Biochemist: The target is a pentapeptide repeat-containing protein from Clostridium, with this sequence: MKVWKIELPKIPLELNKVDDVAEEILKEEKLEEVIIENVIIENLEESSIKLDSCIFKNVIFINCNFNRIDMTDVKFEKCDLSNCEFFDGGFYRVEFKGCKIIGSRFDESSLNNISFKDCLGKYINLSFSNLKEVEFKDCDLTGAVIQEANLKKVNFQNVNLKESIFRGTNIKDIDFRTCNIEDIDLNMENLKGGIFTAYQALELSKFLDIIIK

The starting minibinder is: MEVTRKDLENFLKKYAPQFDEFLEKHNPPTEENVYDFIKKYGLTKKEALTFVVFLILLFGEEYLPIFKKLN

Structure prediction before any mutation:
Amino acid sequence: MKVWKIELPKIPLELNKVDDVAEEILKEEKLEEVIIENVIIENLEESSIKLDSCIFKNVIFINCNFNRIDMTDVKFEKCDLSNCEFFDGGFYRVEFKGCKIIGSRFDESSLNNISFKDCLGKYINLSFSNLKEVEFKDCDLTGAVIQEANLKKVNFQNVNLKESIFRGTNIKDIDFRTCNIEDIDLNMENLKGGIFTAYQALELSKFLDIIIK
Amino acid sequence: MEVTRKDLENFLKKYAPQFDEFLEKHNPPTEENVYDFIKKYGLTKKEALTFVVFLILLFGEEYLPIFKKLN
């Protein structure tokens, strides 16, 4: 049973528009209280950018690397962030809704109060990350790499986790009952404390074939 | 006595709803919880061993002694 609630982004009602987003990012290394819509942002490689109180709607990021980004109170709606790199990033109260995050890299990042809803996130990389109060709802995370991650209050609701990797990740109290866990890669020792249906236990029994005999 | 994948399948065909309820209420189950389930549903020896194999998978080798006692 879930007893905690994600804090949503706290964004002012009035936001500024930016004429040239790439130029603003390169010049200021910061976006604050802005709304960005219907644009393509490409070939940006900038570390340590700060986003504060921002809304991105229908934005496509192509070949963008934002290592060590600092995001607070940000919404991405119907954006394509596929293959974007956010290595060692810090995220606080961020919402991804209806986004493509295929192969996006969040490795070694800190995610705190984050919502992913209706996202296409095959092969998302969350290795060595710290997730605290994070929800994935109605997402496709096929082949997600969630190895050696620290999960504290993480909810997967109706998520495709087929072929995802959880090696070295403690899954105690994580509820997988609404998820597709076909071919999920877990250590037997890390299975303990996860919440599964009876038929999911049967799927997991593939690892026992040697032990049962 | 061996527990095969077919035994696991047969067990769920018969007891999946009851097992789902058990898993929801007990995380991890105590030894008393295990024996209560076996008694409540009148599990045969094969069914009881199969049930415990699922518990070993989900909760670890601390349930292996129960398997040995029943076998």

Structural biologist: All structures and binding effects here are computed predictions, untested by experiment.

Biochemist: Would swapping the starting design for the variant with N to T at position 27 improve our hit?

Structural biologist: No, it's a predicted setback. The binder's N27 sits in a loop and grazes the target's I195. With threonine there is no reliable model of the complex, and that faint original contact doesn't explain why. The starting design remains the incumbent.

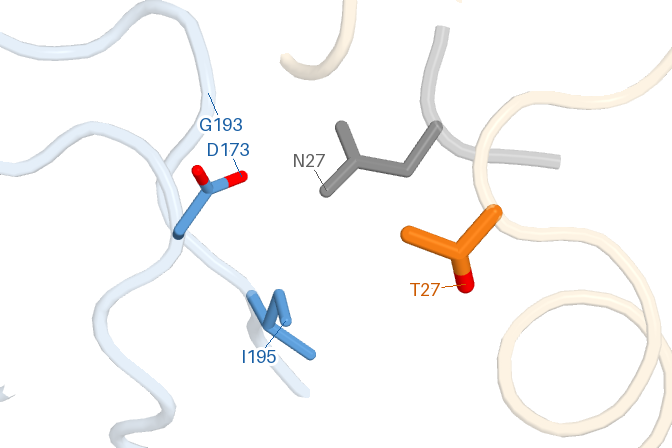
N to T at binder position 27, with the old side chain gray, the new one orange, and target residues D173, G193 and I195 blue. The close-ups each come from a single predicted structure, whose polar contacts are dashed; the text counts only contacts that most of the models share.

Biochemist: With L to T at position 23, does the binder become less sticky toward the target?

Structural biologist: Yes, it's predicted to be less sticky, so leucine stays. L23, in the binder's first helix, only brushes the target's F196, T197 and A198. The variant can't be placed on the target with confidence. Threonine is more polar and less suited to a helix, so it may unsettle this segment.

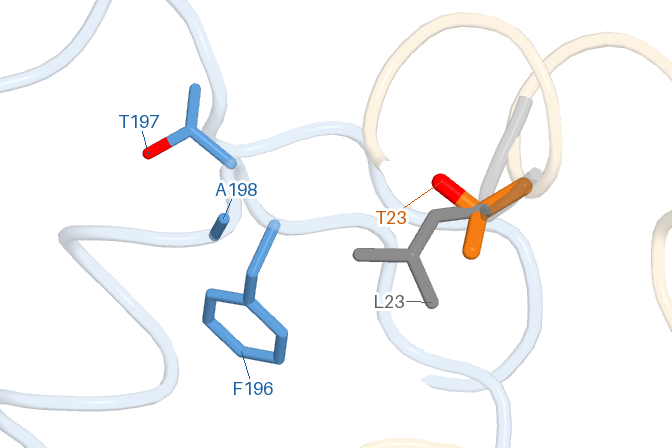
L to T at position 23, beside target residues F196, T197 and A198.

Biochemist: Tell me whether L to V at position 12 affects binding.

Structural biologist: It seems to: predicted binding improves greatly. Both side chains rest against the target's A198, Y199 and L202 from the first helix. Elsewhere, the binder's L8 loses contact with target L202, and its L57 with target A201. The shorter valine may let the helix settle better, though the contacts don't establish that. This variant becomes the incumbent.

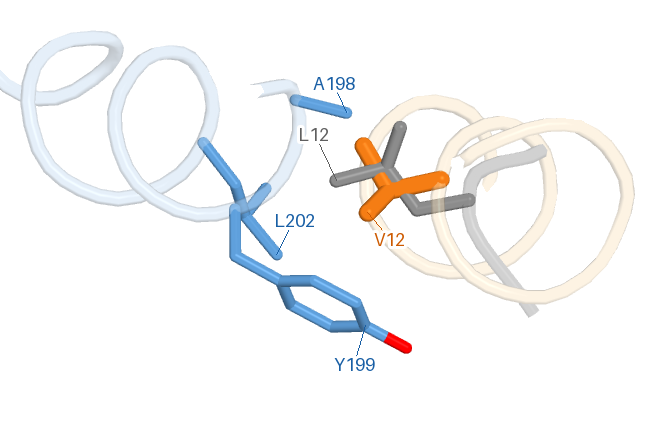
L to V at position 12, with target residues A198, Y199 and L202.

Biochemist: Is the variant with F to V at position 19 a poorer binder than the incumbent?

Structural biologist: Yes, a far poorer one in the prediction, so F19 stays. Either residue meets the target's A198 from the first helix, and the binder's L57 even regains target A201. The contacts don't account for the loss, but removing a large ring may leave a hollow in the packing behind the interface.

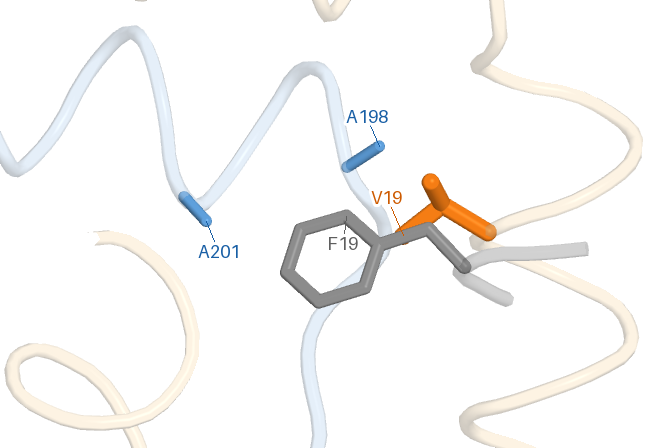
F to V at position 19, near target residues A198 and A201.

Biochemist: Would trading the incumbent for L to W at position 23 improve our hit?

Structural biologist: No, it's a large computed setback, and L23 is kept. Leucine's light touch on the target's F196, T197 and A198 gives way to an uncertain binding arrangement. Since both threonine and bulky tryptophan fare worse, this position may need a hydrophobic side chain of about leucine's size.

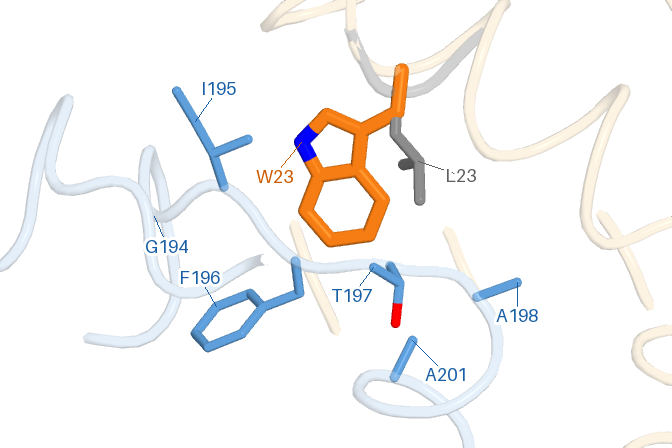
L to W at position 23, with target residues G194 through A198 and A201.

Biochemist: Does R to Q at position 5 make the binder less sticky?

Structural biologist: No, it's expected to become stickier. Glutamine, early in the first helix, keeps arginine's hydrogen bond to the target's S205 and also lies against its K206. The binder's I56 and L57 gain contacts with target I212 and I210, respectively. Removing a positive charge beside a lysine plausibly helps. Q5 joins V12 in the incumbent.

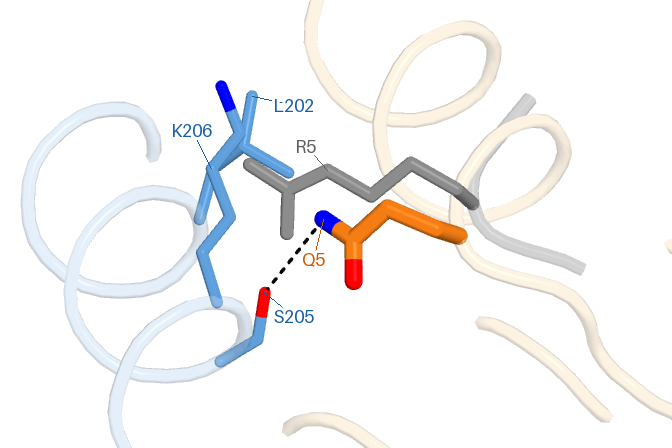
R to Q at position 5, alongside target residues L202, S205 and K206.

Biochemist: Tell me whether F to L at position 59 changes how the binder holds the target.

Structural biologist: It seems to: modelled binding weakens sharply, so F59 remains. This third-helix ring only skims the target's K192, and leucine makes no lasting target contact. A salt bridge appears between binder E24 and target R177, without rescuing the variant. Such a large loss suggests that the ring supports the binder's own fold.

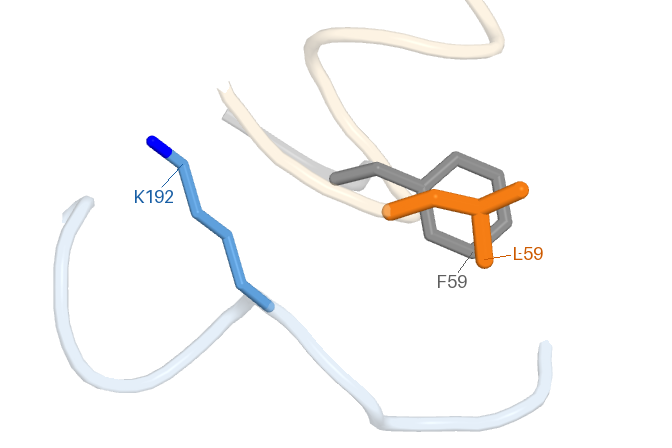
F to L at position 59, with target residue K192.

Biochemist: Is the variant with N to R at position 27 a poorer binder than the incumbent?

Structural biologist: No, it's predicted to be a better one. Asparagine hardly reaches the target's D173, G193 and I195, whereas the longer arginine lies against I195. It also approaches the target's positive R177, but binder E24 forms a salt bridge with that residue, perhaps offsetting the repulsion. These gains apparently outweigh lost contacts between binder Q5 and target K206, and between binder V53 and I56 and target I212. R27 is carried forward.

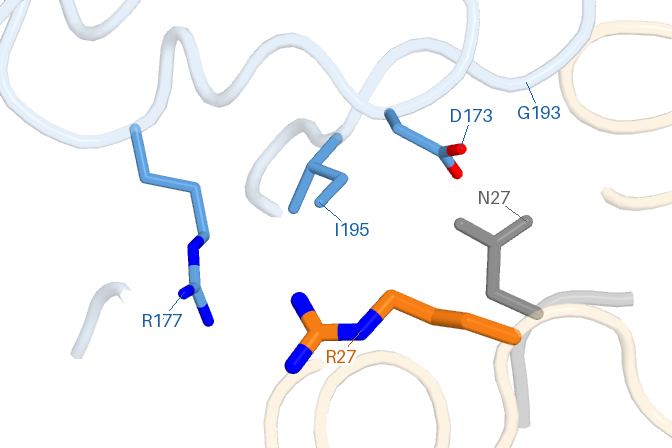
N to R at position 27, among target residues D173, R177, G193 and I195.

Biochemist: Would adopting K to S at position 13 improve our hit?

Structural biologist: No, it's a lateral change in the prediction, and the incumbent stands. Both residues just graze the target's Y199 from the first helix, so lysine's length and charge probably add little. The binder's V53 regains target I212, while its L58 loses target F196.

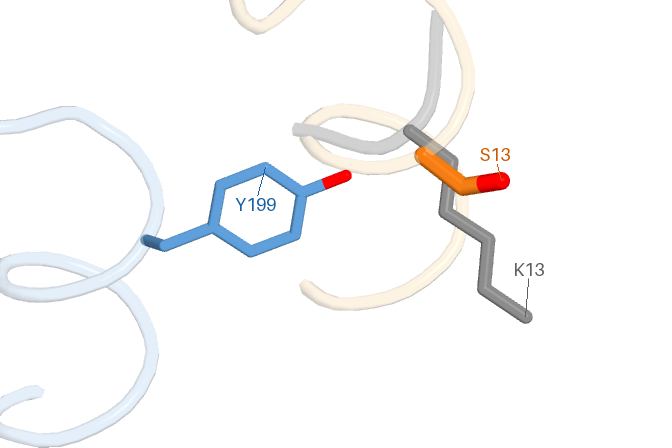
K to S at position 13, next to target residue Y199.

Biochemist: With F to I at position 54, does the binder become less sticky?

Structural biologist: Yes, much less sticky, as modelled. F54, in the binder's third helix, presses against the target's A201 and L202, while isoleucine scarcely reaches A201. Binder L57 also loses target L208, although binder V53 picks up target I212. Hydrophobicity without the ring's reach seems insufficient here, and F54 is retained.

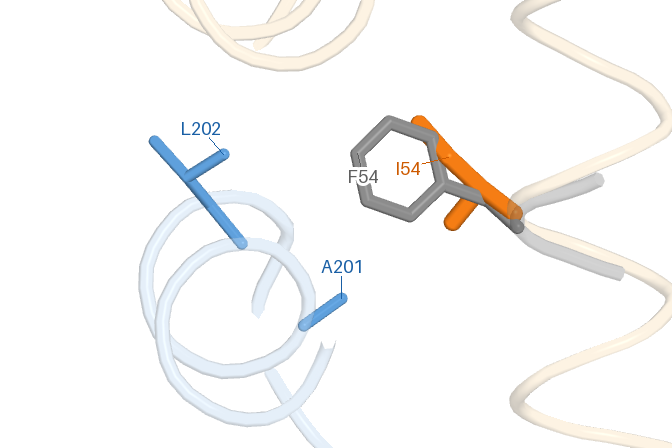
F to I at position 54, with target residues A201 and L202.

Biochemist: Tell me whether F to Y at position 19 affects binding.

Structural biologist: It seems to: predicted binding weakens, so phenylalanine stays. Both rings contact the target's A198, which leaves the difference unexplained. Tyrosine's hydroxyl may fit poorly in nonpolar surroundings. Together with the larger loss for valine, this suggests a preference for a bulky ring with no polar tip.

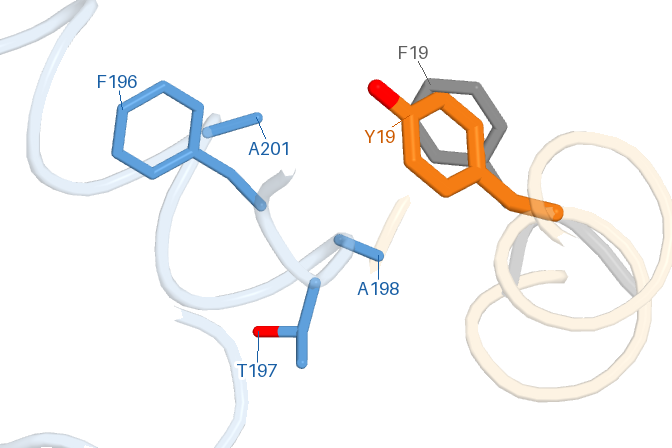
F to Y at position 19, near target residues F196, T197, A198 and A201.

Biochemist: Does E to L at position 9 give a poorer binder than the incumbent?

Structural biologist: Yes, poorer by prediction, and E9 is kept. Glutamate and leucine both lean on the target's L202 from the first helix, so the greasier residue gains no new partner. The contacts offer no clear cause, but a partly exposed position might favor a charged tip that can face water.

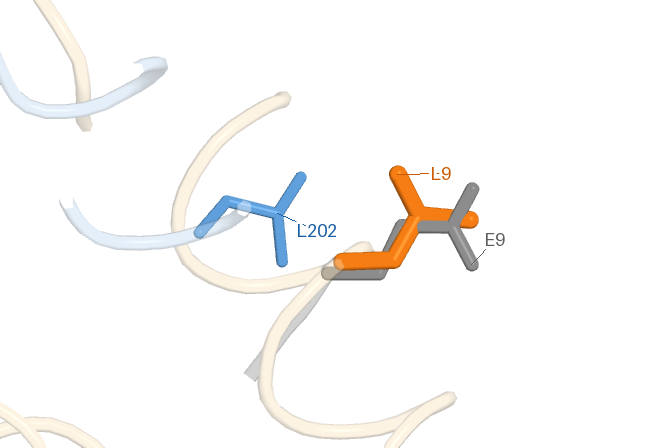
E to L at position 9, beside target residue L202.

Biochemist: Would swapping the incumbent for the variant with L to Y at position 58 improve our hit?

Structural biologist: No, it's a major predicted setback. L58, in the binder's third helix, nestles against the target's F196 and A201, and its backbone hydrogen-bonds to that of target G193. Tyrosine keeps the packing but trades that bond for hydrogen bonding to the backbone of target F196 and T197. Binder V53 gains target I212, yet binder L57 loses target L204, S205 and L208. The larger ring may pry its neighbor away. Leucine stays.

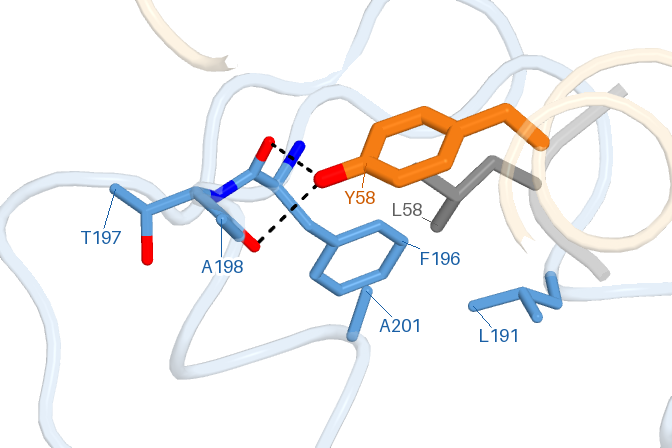
L to Y at position 58, with target residues L191, F196, T197, A198 and A201.

Biochemist: With L to V at position 58, is the binder less sticky?

Structural biologist: Yes, it's expected to be far less sticky, so the incumbent holds. Valine preserves the backbone bond to the target's G193 but loses the packing against its F196 and A201. A contact gained between binder V53 and target I212 doesn't compensate. Valine appears too short for a site where tyrosine appears too large.

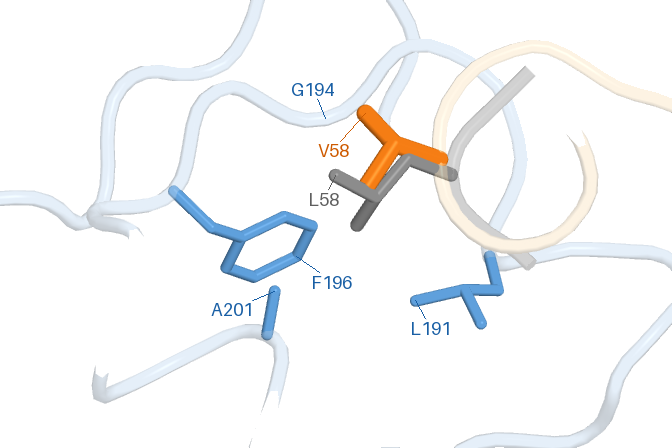
L to V at position 58, with target residues L191, G194, F196 and A201.

Biochemist: Tell me whether K to R at position 13 affects binding.

Structural biologist: It doesn't appear to: computed binding is about the same, and K13 remains. Arginine, like lysine, only brushes the target's Y199. Serine also makes little difference, which fits a tolerant position at the edge of the interface.

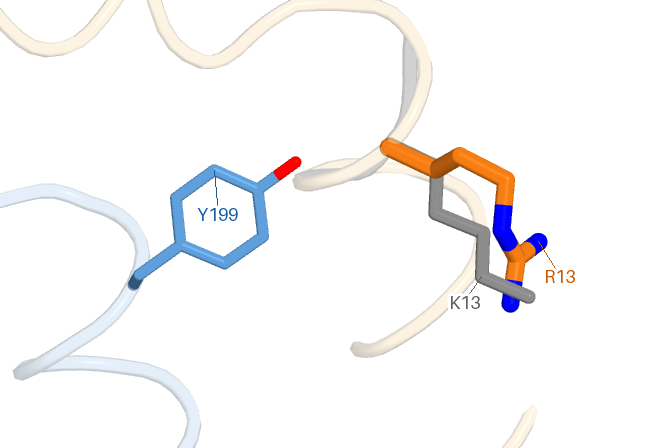
K to R at position 13, beside target residue Y199.

Biochemist: Which design comes out best overall?

Structural biologist: The one with three mutations: R to Q at position 5, L to V at position 12 and N to R at position 27. It is predicted to bind far better than the start, with a confidently modelled interface. Its sequence is: MEVTQKDLENFVKKYAPQFDEFLEKHRPPTEENVYDFIKKYGLTKKEALTFVVFLILLFGEEYLPIFKKLN

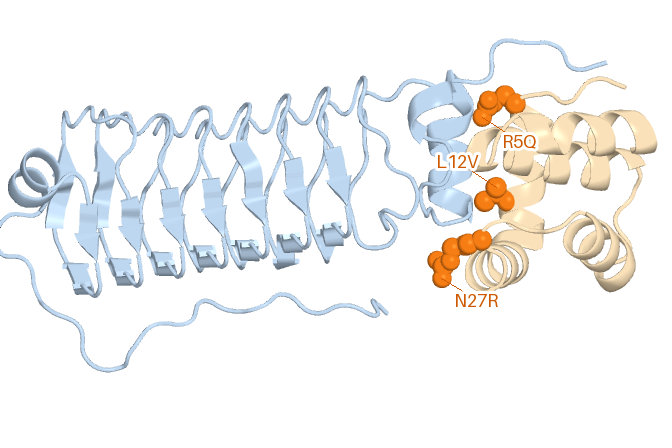
The whole final complex, with the target pale blue, the binder pale orange, and side chains that differ from the start as orange spheres.

Biochemist: What does this target want from a binder?

Structural biologist: The predictions favor closely sized hydrophobic side chains against the target's helical A198, Y199, A201 and L202 and nearby F196. On the binder, that means compact valine at 12, phenylalanine at 19 and 54, and leucine at 58, with L57 covering the target's L191, L204, S205 and L208.

Around that patch, they favor neutral glutamine at binder position 5, hydrogen-bonded to target S205, and arginine's long side chain at 27, against target I195. The best model also pairs binder D20 with the backbone of target A198, and binder E24 and E62 with target R177 and K192, respectively, though no variant tests those acidic residues.

Binder position 13 appears tolerant. Elsewhere on the binder, the predictions argue against shrinking the rings at 19, 54 or 59, adding a hydroxyl at 19, putting leucine at 9 or threonine at 27, and making 23 or 58 larger or smaller. They favor keeping L23 and F59 despite their faint target contacts, so a residue that hardly meets the target is not necessarily free to change.